Substitutions in a minibinder against RsfS

The target is the ribosomal silencing factor RsfS from Spirochaetes bacterium RBG_16_67_19.

Target sequence: MEDTARTDALAVARLLEEHRGEDVVVLDVGEAAGWTDYFVIATLASSVRRRGVLRAVGAYLEARDIPRLNPHRLQPEGEGWILLDCGRMVIHLMDPEARAFYELEKLWFRSQALYSSNSSRSSSSSSS

Starting binder sequence: SKEEREEARANFREIARKFAIRALESKSEDEYYNIVEKFVSIFGRAGESAAREFDKEDGEFAFREFFEEFYASPDNREEQIRLYREFAKRLLQ

Predicted complex (target, then binder):
Amino acid sequence: MEDTARTDALAVARLLEEHRGEDVVVLDVGEAAGWTDYFVIATLASSVRRRGVLRAVGAYLEARDIPRLNPHRLQPEGEGWILLDCGRMVIHLMDPEARAFYELEKLWFRSQALYSSNSSRSSSSSSS
Amino acid sequence: SKEEREEARANFREIARKFAIRALESKSEDEYYNIVEKFVSIFGRAGESAAREFDKEDGEFAFREFFEEFYASPDNREEQIRLYREFAKRLLQ
């Protein structure tokens, strides 16, 4: 028996990858964190792209009747980082600089990765 | 295990300090507050268990005291900024 939050986190990850999100990961953090079950993290270099992806993610959440718990002022433009608190999952849309600086994955570096766009895209792809 | 808790605590401290660094580098009150709100969203939701562990080992950080005062002032942005500024100084000592 798997709850719907896991399915939703994976669906959001696929959605992010479809919208050119890079280094998309889903971390199962429930046992380690205790306050949420999943982190969904993606890198998106452009502010316009992040806002466009935010719209698509919002439509998914609405269709799934998933509440957004952060108040309206917790979705700031700029800074290169949008955080969506969906209760059982937290979605992070970050530009490359913010992703590298904060290293949020270290908070749960021992947690199992349920999704990784690098490993889901058939291994090596380097041109060198 | 005790090793896992110590490593998690160190990672929490390291990342919390990164928020403080960015807040001190901010060039406007709006930018500052955006950083503070993200910090509170992540670390406030980490809950009392994580804050309790920090206070036992690093009592100078006072995570629990900060969050209690922050949530007591939900509509007072100026006070919330002042509270975080004092807290951030302790994180960076």

All structures and effects on binding described here are inferred by computation, not observed in experiments.

1. The first step makes N11D and F12K in the binder's first helix. N11 rests against target K106 and hydrogen bonds to its backbone, while F12 lies on target L107. Predicted binding is unchanged. Both new residues keep their neighbors, but the hydrogen bond disappears, as does the salt bridge from binder E14 to K106. Lysine's long aliphatic stem may cover L107 well enough to stand in for the ring. The starting sequence remains the working design.

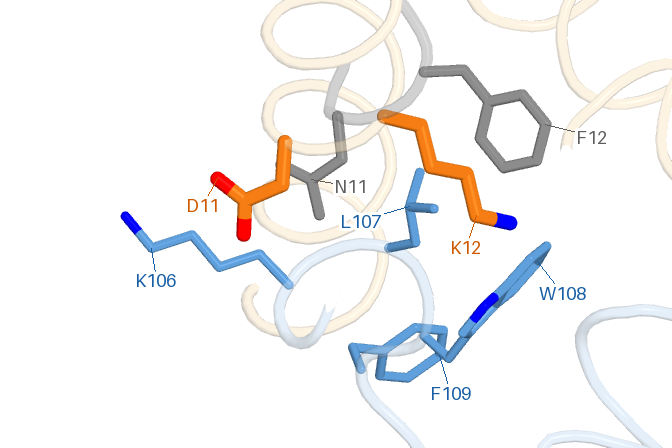
N11D and F12K near target K106, L107, W108 and F109, with old side chains in gray, new ones in orange and target residues in blue. Throughout, dashed lines are the polar contacts of just the one model drawn; a bond that most other predictions lack is treated as absent in the text.

2. E31D and N34K fall in the binder's second helix, where E31 has no lasting contact and N34 leans on target P76. The pair makes no real difference to predicted binding and is not kept. D31 stays clear of the target and K34 only grazes its G78, so both positions seem peripheral.

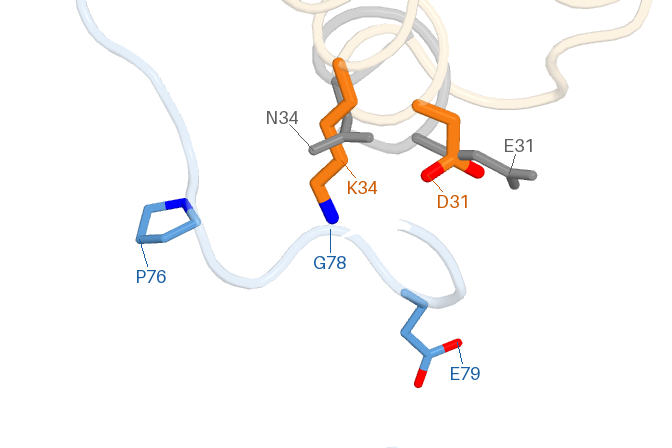
N34K and E31D, with target P76, G78 and E79.

3. Next come I35N and R45L. Binder I35 has no steady partner, whereas R45 lies against target W35, forms a salt bridge with D85 and hydrogen bonds to the backbone of G87. Predicted binding is reduced, and both are dropped. N35 brushes target Y102, and L45 retains only the W35 contact. Leucine cannot replace arginine's polar interactions, which is the likely cost, although I35N may contribute.

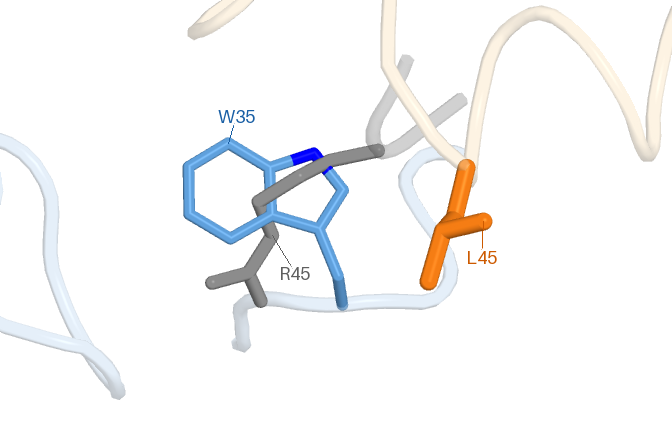
R45L beside target W35, with the old binder overlaid on the new pose.

4. Y33F removes the hydroxyl from a binder tyrosine that just reaches target R73. Predicted binding stays about level, so the working design stands. F33 has no persistent contact. Binder E37 also loses its salt bridge to R73, and binder R45 its hydrogen bond to G87, suggesting that neither link is essential.

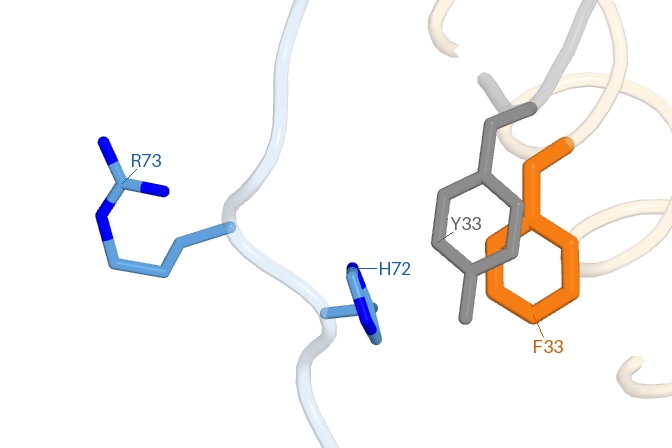
Y33F, with target H72 and R73.

5. S41A changes a small second-helix residue that sits against target L83. There is no appreciable change in predicted binding, and serine stays. Alanine touches L83 too, as one might expect when a contact with leucine depends on carbon atoms more than on a hydroxyl.

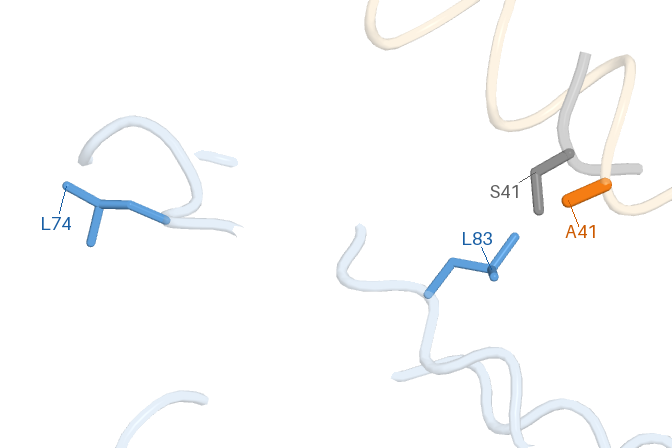
S41A near target L74 and L83.

6. P74M replaces a binder loop proline that has no regular contact with the target. Predicted binding is essentially the same, and the substitution is set aside. Methionine finds no partner either, so its hydrophobic side chain has nothing to offer the interface.

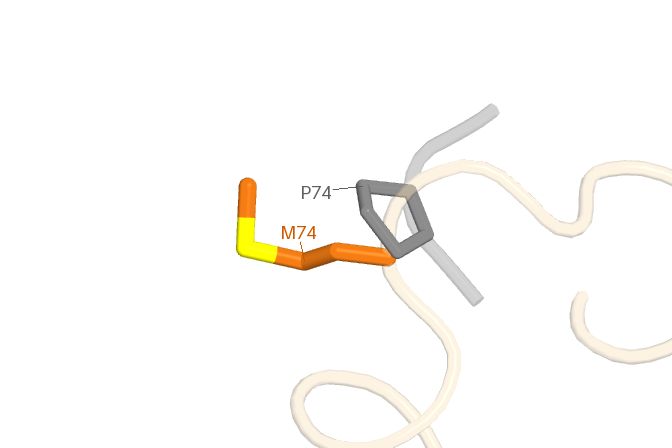
P74M, with no target residue near enough to be drawn.

7. R22P puts proline into the first helix, at a position where arginine lies against target F101. The step leaves predicted binding unchanged and is not adopted. P22 gives up F101 and makes only glancing contact with target Y102. The arginine contact appears dispensable, though proline generally strains a helix and this result says little about the binder's stability.

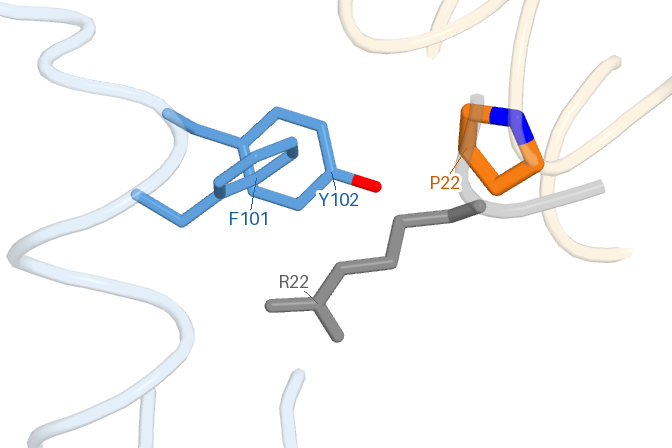
R22P, with target F101 and Y102.

8. E14Q and F19W are both in the first helix. E14 forms a salt bridge with target K106 while sitting near the like-charged E103, and F19 nestles against target W81 and Y102. Predicted binding is sharply reduced, so neither is retained. Q14 has no steady contact. W19 keeps the same aromatic neighbors, but binder K18 loses touch with Y102. Since the E14 salt bridge vanished harmlessly in step 1, crowding by the larger tryptophan is the more plausible cause, though the two substitutions are not tested apart.

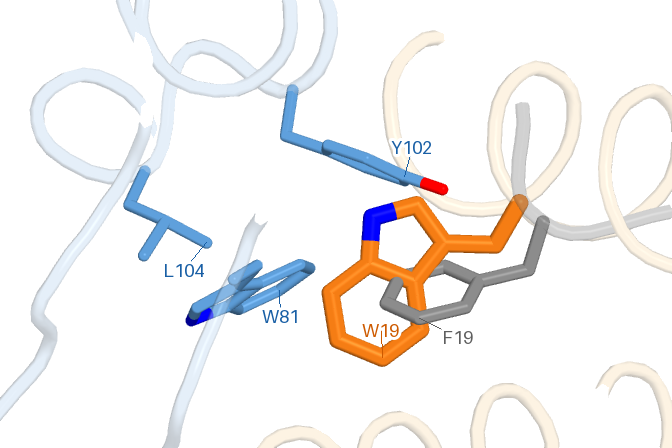
F19W among target W81, Y102 and L104.

9. This step combines E4D with N34D. Binder E4 only skims target R110, and N34 rests on target P76. Predicted binding is improved, and this becomes the working design. D4 settles against target F109 and R110, while D34 ends up near target E79, a like-charge pairing that would not be expected to help. Elsewhere, binder A46 meets target W108 and binder S49 hydrogen bonds to target E31. A closer fit near the binder's N-terminus or a small shift in the whole pose could explain the gain, but neither substitution can be credited alone.

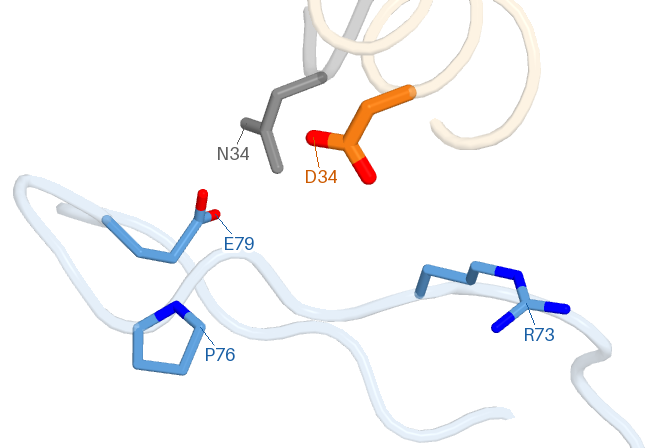
N34D, with target R73, P76 and E79.

10. R22F and F43L are made on that new background, where binder R22 touches target F101 and binder F43 touches target L107. A large reduction in predicted binding follows, and the pair is discarded. F22 contacts F101 and Y102, and L43 still reaches L107, so the local contacts explain little. Binder R45, however, loses its hydrogen bond to target G87 and the salt bridge it makes with target D37 in the working design. Either a ring at 22 or a smaller residue at 43 might alter how the helices sit.

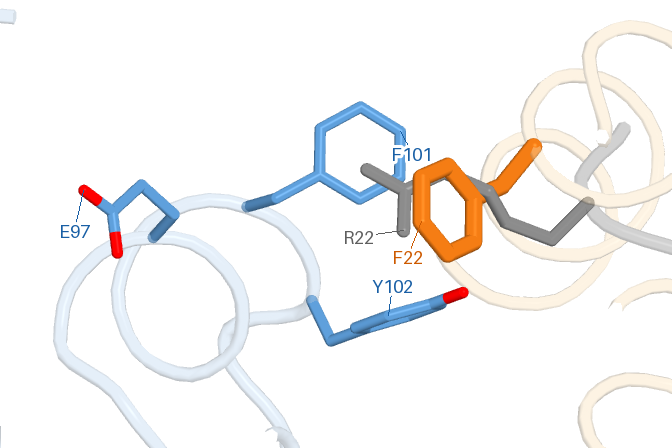
R22F near target E97, F101 and Y102.

11. D34E lengthens the binder aspartate near target E79, and S49T adds a methyl to the third-helix serine that hydrogen bonds to target E31. Predicted binding holds steady, and the working design is left alone. E34 lightly touches target Q75, and T49 trades the hydrogen bond for a faint contact with target A33. Unless their effects cancel, neither the nearby like charge nor that hydrogen bond counts for much.

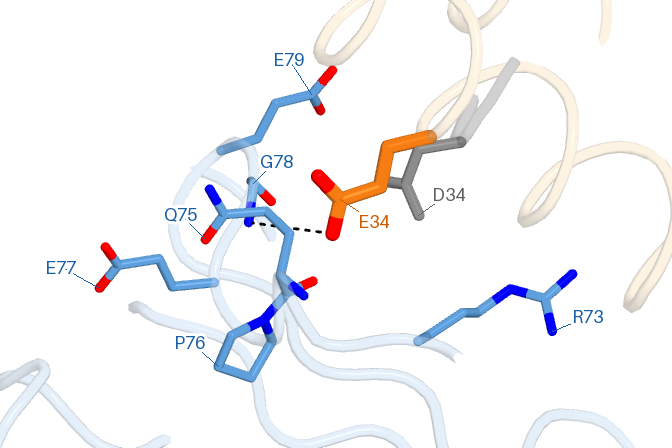
D34E alongside target R73 and the stretch from Q75 to E79.

12. K18L and K38L replace two binder lysines. K18 lies along target F101 and Y102, hydrogen bonds to the F101 backbone and pairs with E103. K38 lies along target W81 and L83, hydrogen bonds to the W81 backbone and pairs with E79. Predicted binding is greatly reduced, and the lysines stay. The variant cannot be placed reliably on the target, so its contacts are unknown. Each lysine offers a greasy stem and a charged, hydrogen-bonding tip, and leucine can imitate only the stem. That probably explains the loss, without showing which lysine matters more.

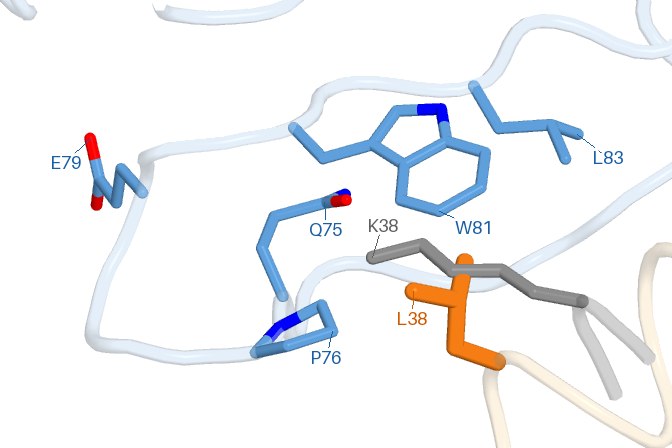
K38L, with target Q75, P76, E79, W81 and L83.

13. I42V trims a second-helix isoleucine that sits among target F39, W81, H92 and L104. Predicted binding is little affected, and isoleucine is retained. Valine no longer reaches H92 but keeps the rest, so a slightly smaller residue with the same beta branching seems to fill this hydrophobic patch adequately.

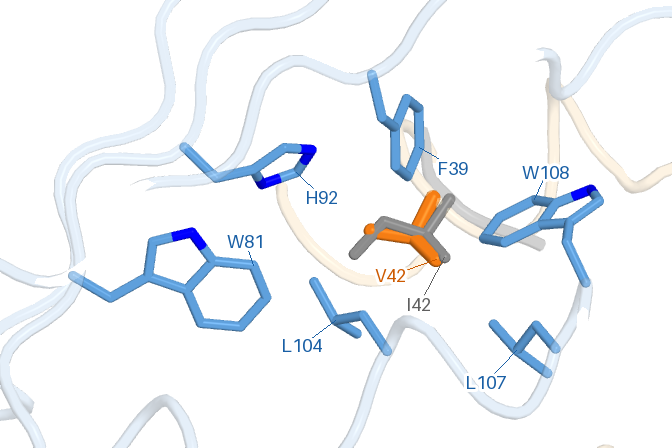
I42V, with target F39, W81, H92, L104, L107 and W108.

14. E37S comes together with R45F. Binder E37 has no steady contact in the working design. R45 touches target V90, forms salt bridges with D37 and D85, and hydrogen bonds to the G87 backbone. The result is reduced predicted binding, and neither is carried forward. S37 makes no contact, F45 touches only target W35, and the bond from binder S49 to target E31 goes. As with leucine, an uncharged side chain probably leaves the target's aspartates without their partner.

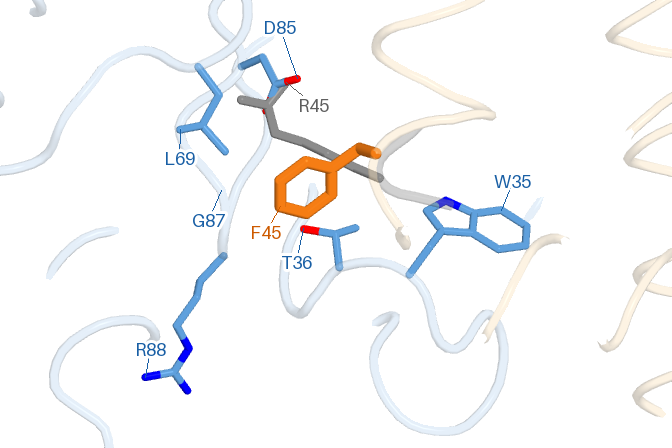
R45F near target W35, D85, G87 and R88, with the old binder overlaid on the new pose.

15. R45Y changes the same arginine, with its links to target D37, D85, G87 and V90, while E48K reverses a third-helix charge that has no regular partner. Predicted binding is reduced, and the working design stays. Y45 rests only on target W35, and K48 remains unengaged. A hydroxyl apparently cannot replace the positive charge. Leucine, phenylalanine and tyrosine each come with a different companion substitution, which points to arginine's removal as the shared cause.

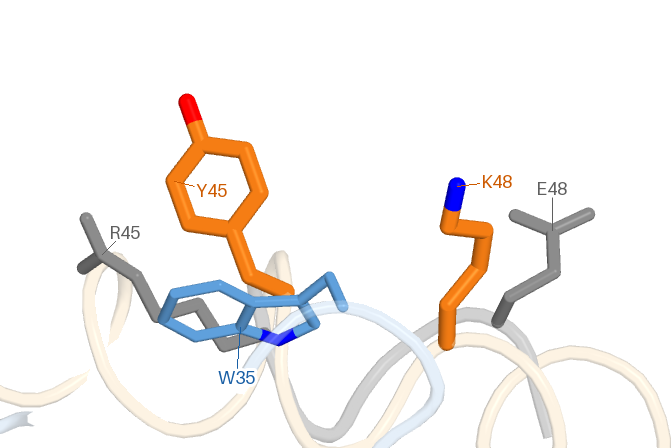
R45Y and E48K, with target W35 and the old binder overlaid on the new pose.

16. S41V replaces the binder serine, which in the working design hydrogen bonds to target D85. Predicted binding comes out about even, and valine is not taken up. V41 contacts target L83 and V90 instead, so added hydrophobic contact may offset the lost bond. As with alanine, a small nonpolar residue is tolerated here.

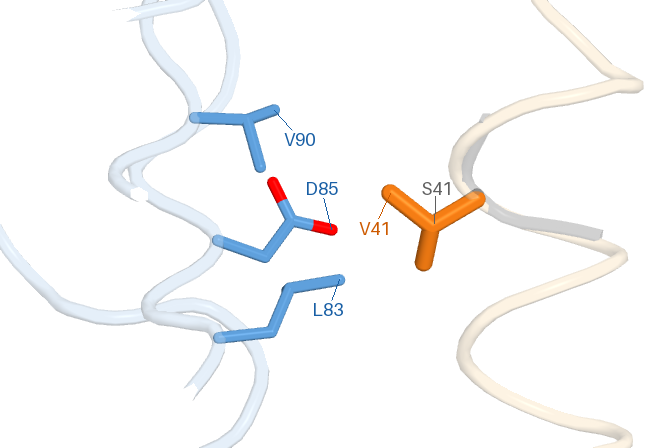
S41V beside target L83, D85 and V90.

17. I42M alters the binder isoleucine held among target F39, W81, H92 and L104. Predicted binding is reduced by a wide margin, and the substitution is rejected. Methionine keeps the other neighbors but loses W81, and binder R45 comes away from target D37 and V90. Given that valine is tolerated, shape probably matters as much as hydrophobicity: a longer, unbranched chain may fit poorly and disturb the arginine one helical turn away.

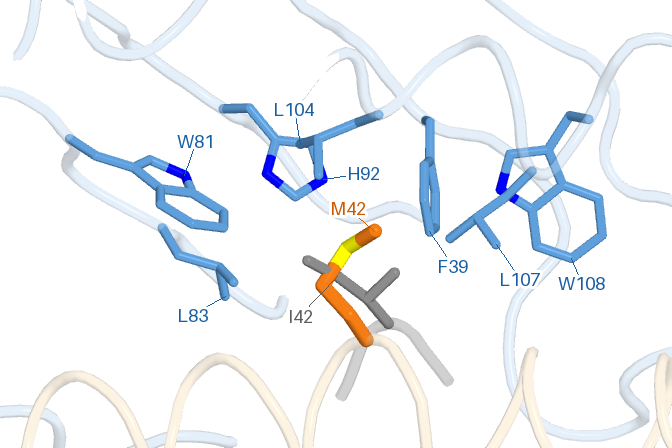
I42M among target F39, W81, L83, H92 and L104.

18. G47P changes a glycine with no steady target contact, in the loop after the binder's second helix. Predicted binding is improved, and the proline joins the working design. P47 lies against target L107 and W108, and binder D4 gains a salt bridge with target R110. Binder A46 lets go of W108, and binder S49 of target E31. The ring likely helps by covering hydrophobic surface that glycine cannot, and it may also stiffen the loop.

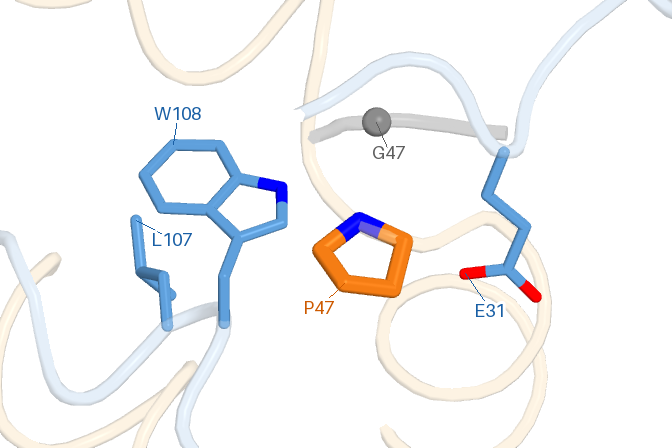
G47P near target E31, L107 and W108, with the old binder overlaid on the new pose.

19. I42V is now made with P47 in place, where binder I42 touches target F39, W81, L83, H92 and L104. Predicted binding is unchanged, so isoleucine remains. Valine loses L83 and H92 while holding the others, which again suggests that a compact branched residue is enough.

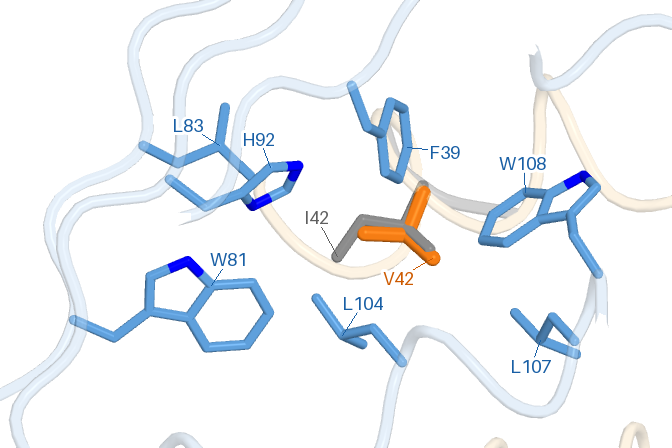
I42V, with target F39, W81, L83, H92 and L104.

The best design overall carries E4D, N34D and G47P. Its predicted binding is much improved over the start, and its interface is modelled with confidence.

Final binder sequence: SKEDREEARANFREIARKFAIRALESKSEDEYYDIVEKFVSIFGRAPESAAREFDKEDGEFAFREFFEEFYASPDNREEQIRLYREFAKRLLQ

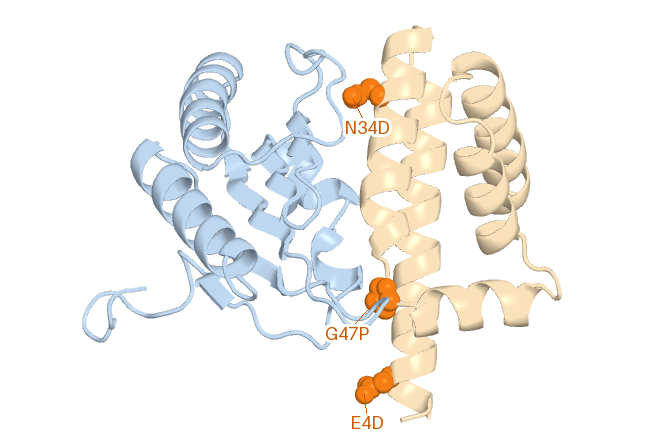
The final complex, with the target in pale blue, the binder in pale orange and the side chains that differ from the start as orange spheres.

The predictions favor a binder that covers the target's hydrophobic surface with well-fitted side chains. Binder position 42 suits isoleucine or valine against target F39, W81 and L104. Binder I15, F19 and F43 cover the adjoining surface, including target Y102 and L107, and proline at 47 extends that coverage to W108. Methionine at 42 is disfavored. Tryptophan at 19, phenylalanine at 22 and leucine at 43 also deserve caution, though each appears only in a paired change.

Around that surface, the predictions favor long, positively charged binder side chains: R45 for target D37 and D85, K18 for the F101 backbone and E103, and K38 for the W81 backbone. Avoid exchanging these for hydrophobic residues, bearing in mind that the lysines are only tested together. Aspartates at binder positions 4 and 34 are favored as a pair, with D4 the one that engages the target, at R110. Position 41 accepts serine, alanine or valine, and the changes tried at binder positions 11, 12, 31, 33, 49 and 74 leave predicted binding about where it was.